User: The target is a DUF952 domain-containing protein from Bacteroidota.

Target sequence: MIYHLISEAAWNKQIHERVLKVPSLEVEGFIHCCTQQQIEGVLSRYFKGQTDLLVLAIDEHKLEAELRLEKSTNDELFPHVYGAINKGAILSVNRVGKQN

Starting nanobody, numbered sequentially along the chain: QVQLQESGGGLVQAGESLRLSCAASGGTISSYALGWFRQAPGKEREFVASISWSGLWTYAMDFVKGRFTISRDNSKNTLYLQMNSLKPEDTAVYYCAAVRGKALVLEESSVDYWGQGTQVTVSS

Predicted structure:
């Protein structure tokens, strides 16, 4: 299982699309994902000031695009999806909350 | 050797509230992501909600949207679930779970410690 963080607004704009695309796909060539143990770190580093965030749970065995584990932040291996994410690989879409 | 014990379950009417507690002993929970799972009769155990080790981040399934609030008090070594606007479909045994490290989404197969469960029954 791998996970992708996205705003509710960005998700809703693509709710009827067969695939998910995000800006990093055009800019970097892949979509940023994380493992179960990496989610909190990604939230704290990149999403601290944001509200209305969703976590997409993705079955990597159902991905049509290539998945690579590549070194990134903190010399950790992060899952990168080299292409759009087919909606059939997304098992759930749930909300992240922030406690004060 | 953390041991988890749930409490606060019971029988309530639809629309009422319950607060579940999960007390930890035999070790501190401060380095764990914590969460709740539930199992209705004849169904698989399902994830409900979780809270990160620091308490800064929470994660919840859409079916509890706005009705359940998860919290933790590391000084009391305790996890809580405030359940409001209860529905008959919330009837289940509720299990406390702990996953070591910086998780937020709890995968059932990665749970390090389980509680024994507390029954919640919601009548219409």
């Amino acid at each position: 299982m791998i996970y992708h963080l996205i705003s509710e607004a960005a998700w809703n704009k693509q709710i009827h699309e067969r695939v998910l695309k995000v800006p990093s796909l055009e800019v970097e060539g892949f979509i940023h994902c994380c493992t179960q143990q990496q989610i909190e770190g990604v939230l704290s580093r990149y999403f601290k000031g944001q509200t209305d965030l969703l976590v997409l749970a993705i079955d990597e065995h159902k991905l049509e695009a290539e998945l690579r584990l590549e070194k990134s932040t903190n010399d950790e291996l992060f899952p990168h999806v080299y292409g759009a994410i087919n909606k059939g690989a997304i098992l759930s879409v749930n909300r992240v909350g922030k406690q004060n | 050797q953390v041991q988890l014990q749930e409490s606060g379950g019971g029988l309530v009417q639809a629309g009422e509230s319950l607060r579940l507690s999960c007390a930890a002993s035999g070790g501190t929970i401060s380095s764990y992501a914590l969460g709740w799972f539930r199992q209705a009769p004849g169904k698989e155990r399902e994830f409900v909600a979780s809270i990160s080790w620091s308490g800064l981040w929470t994660y919840a399934m859409d079916f509890v949207k706005g009705r359940f609030t998860i919290s933790r008090d590391n000084s009391k070594n305790t996890l809580y679930l405030q359940m409001n606007s209860l529905k008959p479909e919330d009837t289940a045994v509720y299990y406390c779970a702990a996953v070591r490290g910086k998780a937020l989404v709890l995968e059932e197969s990665s749970v390090d410690y389980w509680g024994q469960g507390t029954q919640v029954t919601v009548s219409s």

Model: All structures and binding effects here are computed rather than measured, and could be mistaken.

User: In the first trial, how would you describe the impact of the binder swap Ala103Asp on binding?

Model: Strongly negative, by prediction. Ala103, in CDR3, rests against the target's Gln36, and with aspartate the binder has no dependable placement. A larger, charged group may be hard to accommodate where a methyl sat. The starting design remains the reference.

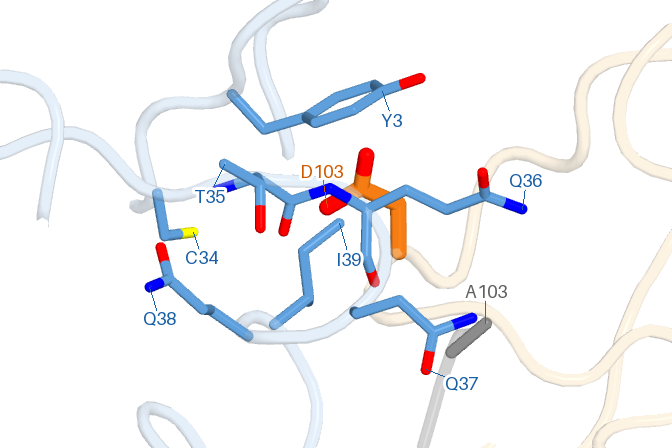
Ala103Asp overlaid on the earlier pose near target Gln36, Gln37 and Ile39, with the old side chain gray, the new one orange and target residues blue. Only one of the repeated predictions is pictured each time, with dashes for its possible hydrogen bonds; the text follows the consensus of the predictions, so the two can differ.

User: Should Leu56Ala, in CDR2, go into the affinity-maturation round?

Model: It's optional; predicted binding is about the same, so the reference stands. Leucine and alanine both make a backbone-to-backbone hydrogen bond with target Gln99, which probably explains why trimming the side chain matters little.

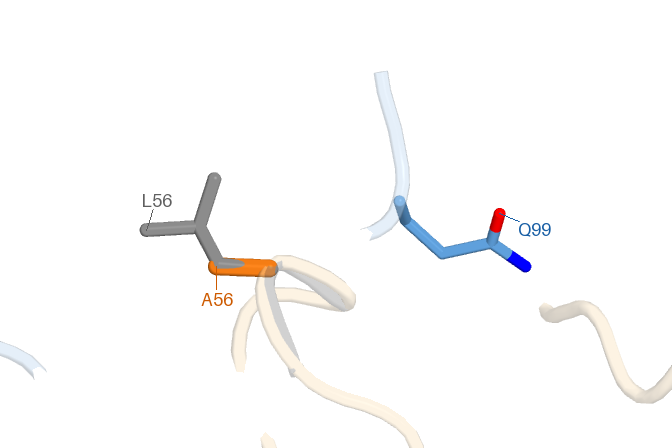
Leu56Ala beside target Gln99.

User: After Ala103Asp and Glu107Asp together, how well does this binder bind?

Model: Far less well than the reference, the prediction says. In CDR3, Glu107 hydrogen-bonds to target Tyr3 and, like Ala103, leans on Gln36. The variant's position is uncertain. Ala103Asp alone is similarly damaging, so this says little about shortening residue 107.

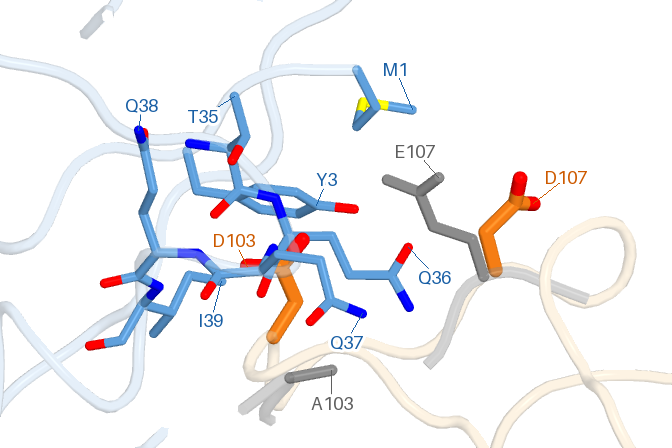
Ala103Asp and Glu107Asp overlaid on the earlier pose near target Tyr3 and Gln36.

User: What is the impact of Leu56Arg?

Model: Negligible, as modelled, and it isn't kept. Arginine preserves the backbone bond to target Gln99, while binder Lys102 adds one to target Glu40. Since both a small side chain and a long, charged one are tolerated, position 56 seems to work mainly through its backbone.

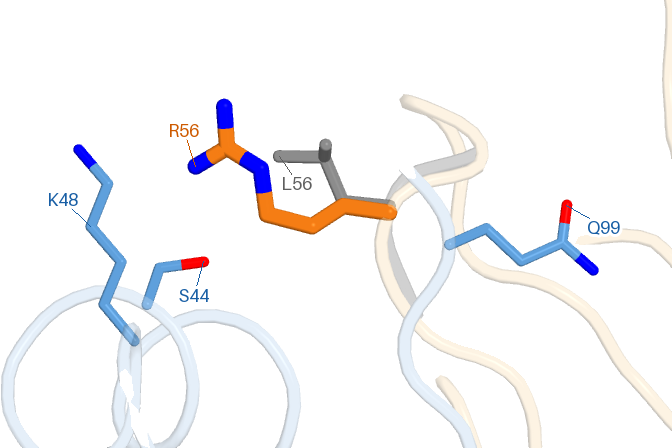
Leu56Arg with target Ser44, Lys48 and Gln99.

User: Should Leu56Val with Gly101Ser go into the next round?

Model: No; the pair is predicted to undermine binding. In the reference, Leu56 bonds to target Gln99 and Gly101, in CDR3, just grazes target Gln37. The variant cannot be placed reliably. The tolerance seen at 56 casts suspicion on losing the glycine, but valine isn't tested alone.

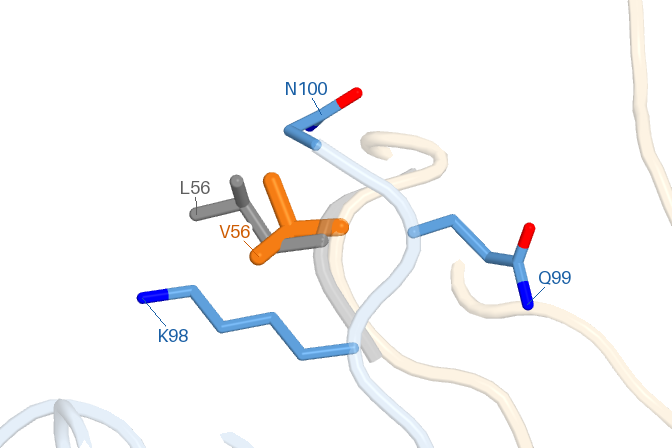
Leu56Val near target Lys98, Gln99 and Asn100.

User: After Lys102Asn, how well does it bind?

Model: It is expected to bind less well than before, so the swap is dropped. This CDR3 lysine hydrogen-bonds to target Gln37 through its backbone, and with asparagine no clear binding arrangement emerges. Asparagine could make the same bond, so the contacts don't explain the loss.

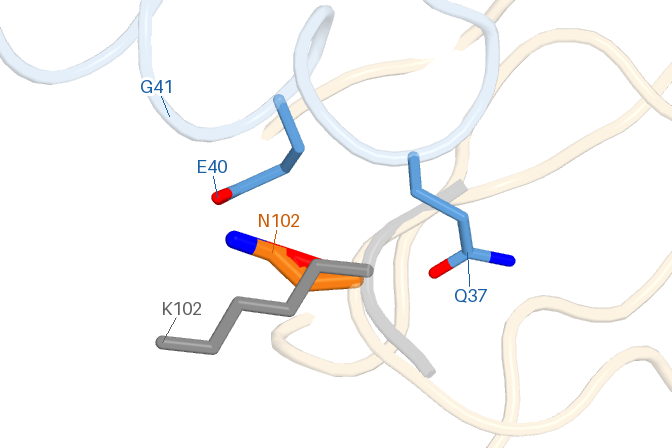
Lys102Asn near target Gln37, Glu40 and Gly41.

User: How would you describe the impact of Lys102Glu plus Leu104Tyr?

Model: Very negative in the prediction, so neither is kept. Besides Lys102's bond to target Gln37, the reference has a hydrophobic contact between CDR3's Leu104 and target Ile39; the variant has no trustworthy pose. Removing a positive charge near target Glu40 may hurt, as it may with asparagine, and tyrosine may be too bulky. Their shares can't be separated.

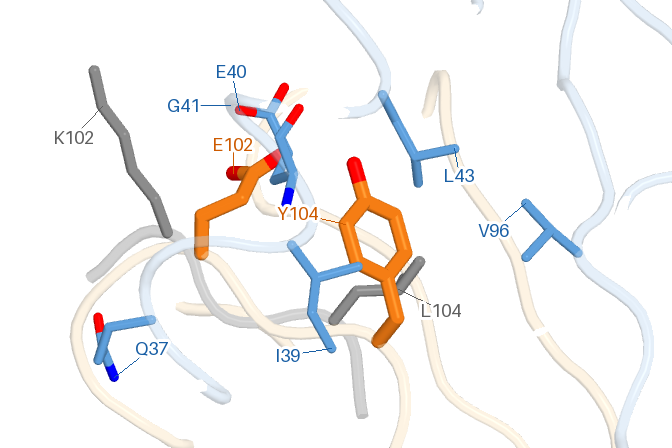
Lys102Glu and Leu104Tyr overlaid on the earlier pose near target Gln37, Ile39 and Glu40.

User: Should Gly101Asn go forward?

Model: No; predicted binding falls sharply. Gly101 only brushes target Gln37, yet asparagine leaves the docking unresolved. The loop may need a backbone shape that glycine adopts easily, or lack room for a side chain. Either would also fit the serine trial.

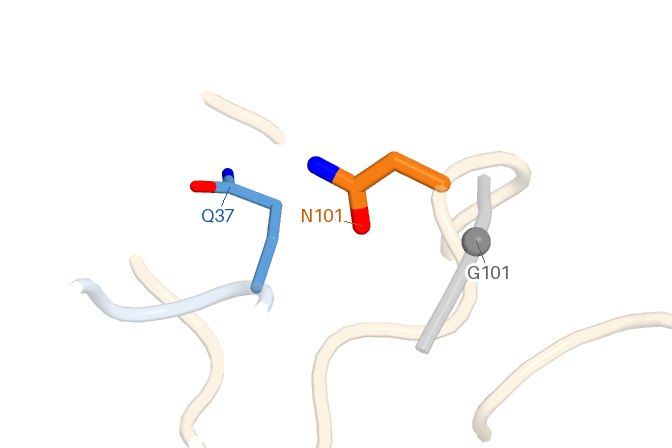
Gly101Asn beside target Gln37.

User: After Val105Ile and Glu107Asp, how well does it bind?

Model: Better than before, by prediction, and this becomes the reference. Ile105 keeps valine's packing against target Tyr3 and Ile39 and its backbone bond to Gln36, and now packs against Gln36 too. The shorter Asp107 gives up the Tyr3 hydrogen bond and hardly reaches Gln36.

Contacts also shift elsewhere. Binder Ile51 and Ser71 meet target Gln99, and binder Trp57 meets target Phe47. Binder Leu56 and Ile70 lose their backbone bonds to Gln99, and Thr58 stops packing against target Gly97. Isoleucine's extra carbon plausibly fills the hydrophobic patch better, but neither swap is isolated.

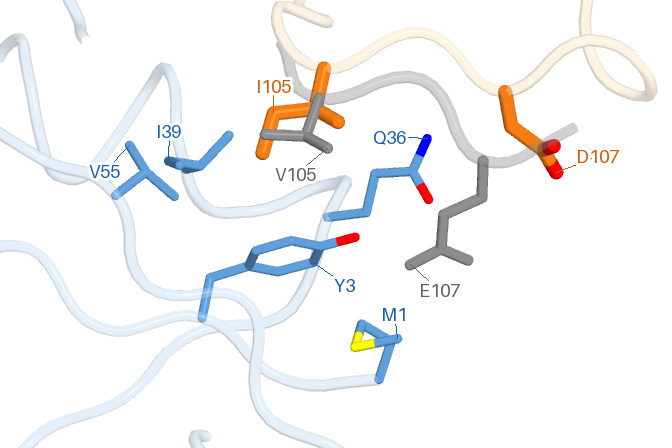
Val105Ile and Glu107Asp with target Tyr3, Gln36 and Ile39.

User: What is the impact of Gly55Asp, in CDR2?

Model: Positive, as computed, so it joins the reference. Glycine makes only glancing contact with target Gln99. Aspartate forms a salt bridge with target Lys48, a hydrogen bond to Ser44 and a backbone hydrogen bond to Lys98. A short acid seems well suited to this polar, lysine-flanked spot.

Nearby, binder Ser54 gains a hydrogen bond to target Glu40, and Leu56 regains its bond to Gln99 and packs against it. Binder Trp57 loses its packing on target Ser44.

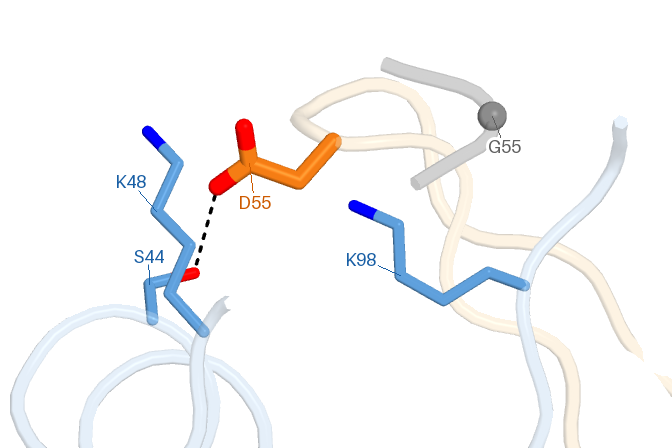
Gly55Asp with target Ser44, Lys48 and Lys98, the old binder overlaid on the new pose.

User: Should Trp57Val with Ile105Leu go into the maturation round?

Model: No; they are predicted to weaken binding greatly. CDR2's Trp57 lies against target Leu43, Phe47, Lys48, Val96 and Lys98 and hydrogen-bonds to Ser44, while Ile105 covers target Tyr3, Gln36 and Ile39. The variant finds no convincing fit. Valine can neither span that surface nor donate the ring's hydrogen bond, making it the natural suspect, though leucine may contribute.

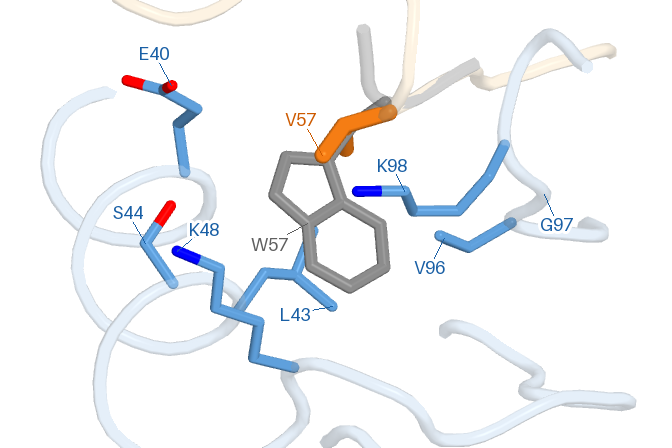
Trp57Val overlaid on the earlier pose among target Leu43, Ser44, Lys48, Val96 and Lys98.

User: After Ser54Asn and Leu106Tyr, how well does it bind?

Model: Much less well, according to the prediction, so the reference stays. Ser54, in CDR2, hydrogen-bonds to target Glu40, and Leu106, in CDR3, skims target Gln36. With both enlarged, the binder's placement is unclear. Asparagine may spoil the bond's geometry, or tyrosine may disturb its loop.

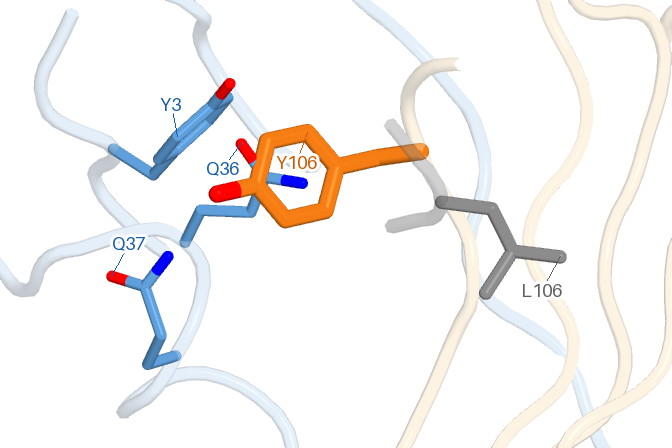
Leu106Tyr overlaid on the earlier pose near target Tyr3, Gln36 and Gln37.

User: How would you describe the impact of Ile51Tyr with Leu106Asn?

Model: The predicted impact is strongly negative, and both are discarded. CDR2's Ile51 sits against target Gln99, while Leu106 has just its light contact with target Gln36. The variant yields no reliable complex. Both swaps replace aliphatic side chains that may support their loops, and either could be responsible.

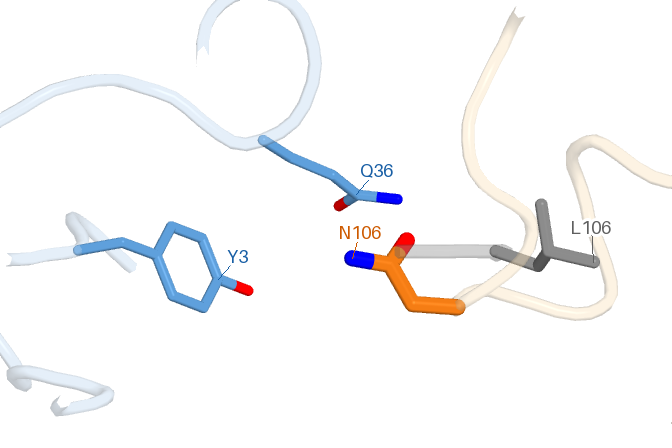
Leu106Asn overlaid on the earlier pose near target Tyr3 and Gln36.

User: Should the CDR2 swaps Thr58Asn and Tyr59Phe go forward?

Model: No; modelled binding is far worse. Asn58 keeps the backbone pairing with target Gly97, packs against it and hydrogen-bonds to Gln99, but loses threonine's side-chain bond to the Gly97 backbone and its packing on Lys98. Phe59 still lies against target Val55 and Asn94 and adds Arg95, but lacks tyrosine's hydrogen bond to Asn94.

Binder Asp55 also loses its bonds to target Ser44, Lys48 and Lys98. Binder Trp53 and Trp57 gain packing on target Glu40, and Trp57 on Ser44, but this apparently cannot replace the lost polar contacts. The blame can't be assigned to one swap.

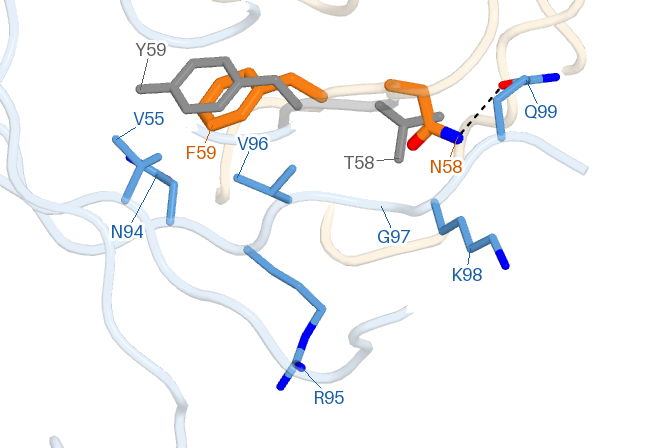
Thr58Asn and Tyr59Phe with target Val55, Asn94, Gly97 and Gln99.

User: After Leu106Asn alone, how well does it bind?

Model: Far less well in the prediction, so leucine stays. Its faint contact with target Gln36 hardly explains why the variant has no settled pose. Leucine may instead brace CDR3 from within, which would also fit the tyrosine trial. This swap could by itself account for the loss seen alongside Ile51Tyr.

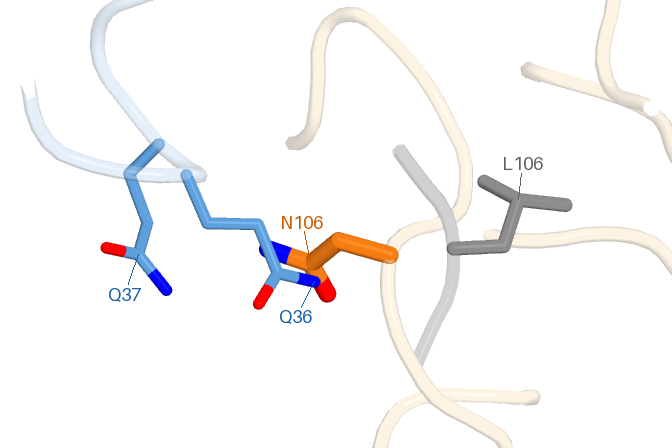
Leu106Asn overlaid on the earlier pose near target Gln36 and Gln37.

User: What is the impact of Ile51Tyr plus Ser54Ala?

Model: Heavily negative, as predicted, leaving the reference unchanged. Alanine lacks the hydroxyl that Ser54 offers target Glu40, and tyrosine adds bulk where Ile51 meets target Gln99. The resulting pose is too uncertain to read. Both trials replacing Ser54 fare poorly, hinting that its hydroxyl matters, but each includes another swap.

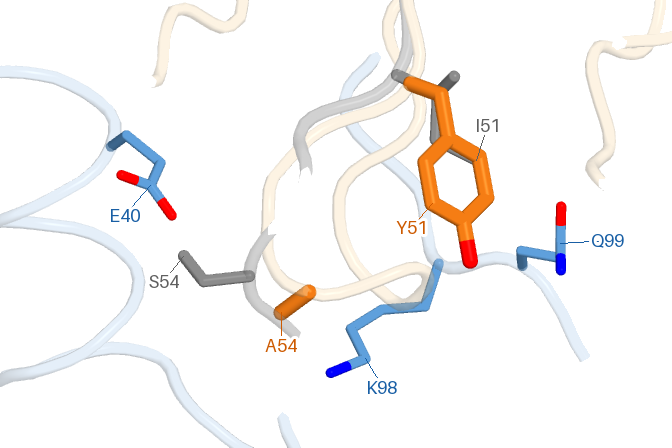
Ile51Tyr and Ser54Ala overlaid on the earlier pose near target Glu40, Lys98 and Gln99.

User: Should Thr58Ser with Ile105Leu go into the round?

Model: No; they are expected to undermine binding severely. Thr58 bonds to target Gly97 through both backbone and side chain and rests on Lys98, while Ile105 fits against target Tyr3, Gln36 and Ile39. The variant's contacts can't be established. Serine keeps the hydroxyl and leucine the size, but both lose branching at the beta carbon, so shape may matter at either site.

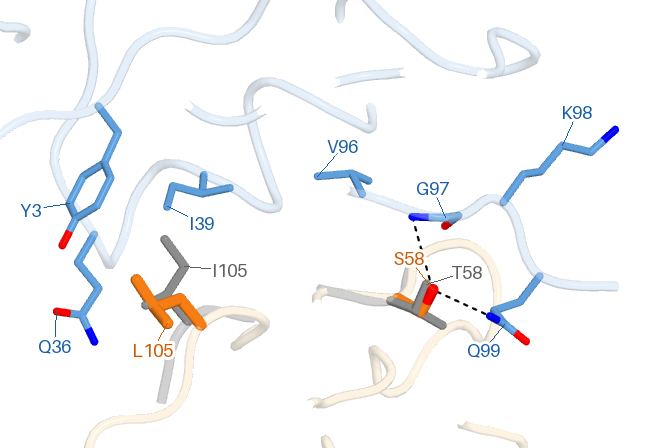
Thr58Ser and Ile105Leu with target Tyr3, Gln36, Ile39, Gly97 and Lys98.

User: After Ser31Lys, in CDR1, how well does it bind?

Model: Better than before, the prediction says, and it becomes the reference. Neither serine nor lysine makes a lasting contact with the target, so the contacts don't explain the gain. An indirect effect on loop shape or overall charge is possible.

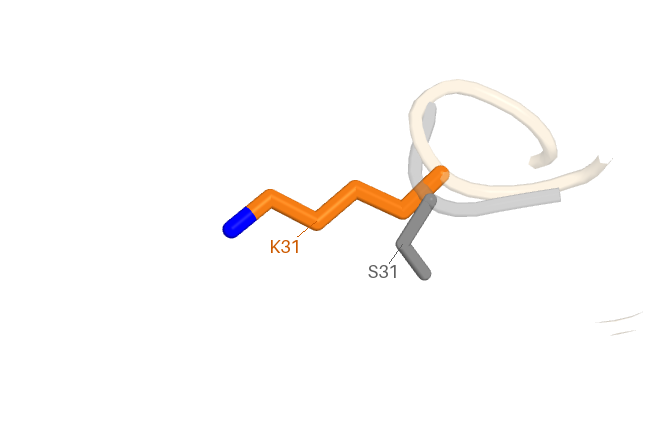
Ser31Lys, with no target residue close enough to draw.

User: Which design is best overall, and what does this target want from a binder?

Model: The best carries Ser31Lys, Gly55Asp, Val105Ile and Glu107Asp, and is predicted to bind far better than the start, with a confidently modelled interface.

Final sequence: QVQLQESGGGLVQAGESLRLSCAASGGTISKYALGWFRQAPGKEREFVASISWSDLWTYAMDFVKGRFTISRDNSKNTLYLQMNSLKPEDTAVYYCAAVRGKALILDESSVDYWGQGTQVTVSS

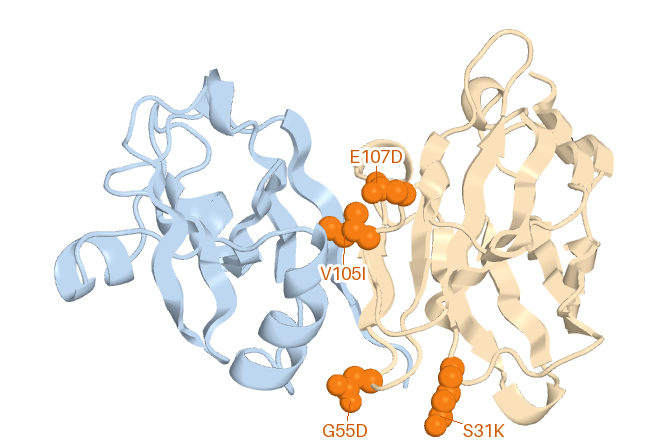
The whole final complex, with the target pale blue, the binder pale orange and side chains that differ from the start as orange spheres.

The predictions favor backbone hydrogen bonds from binder Leu56, Thr58, Ala60 and Asp62 along the target's Asn94 to Gln99 stretch. Position 56 tolerates varied side chains in the starting design. The best designs keep a large aromatic, Trp57, against target Leu43, Phe47 and Val96, and hydroxyls at binder 54, 58 and 59 for target Glu40, Gly97 and Asn94. A short acid is favored at binder 55; in the final model it bonds to target Ser44, although the Lys48 salt bridge is absent.

In CDR3, they favor a beta-branched hydrophobic residue at 105, with isoleucine against target Tyr3, Gln36 and Ile39, accompanied by Asp107, which hydrogen-bonds to Gln36 in the final model. Away from the interface, they favor binder Lys31.

They argue against aspartate at binder 103 and against replacing Gly101, Lys102 or Leu106, even though their side chains show little contact with the target. Swaps at binder 51, 54, 57, 58, 59 and 104, and leucine at 105, are disfavored too, but only on the evidence of paired changes.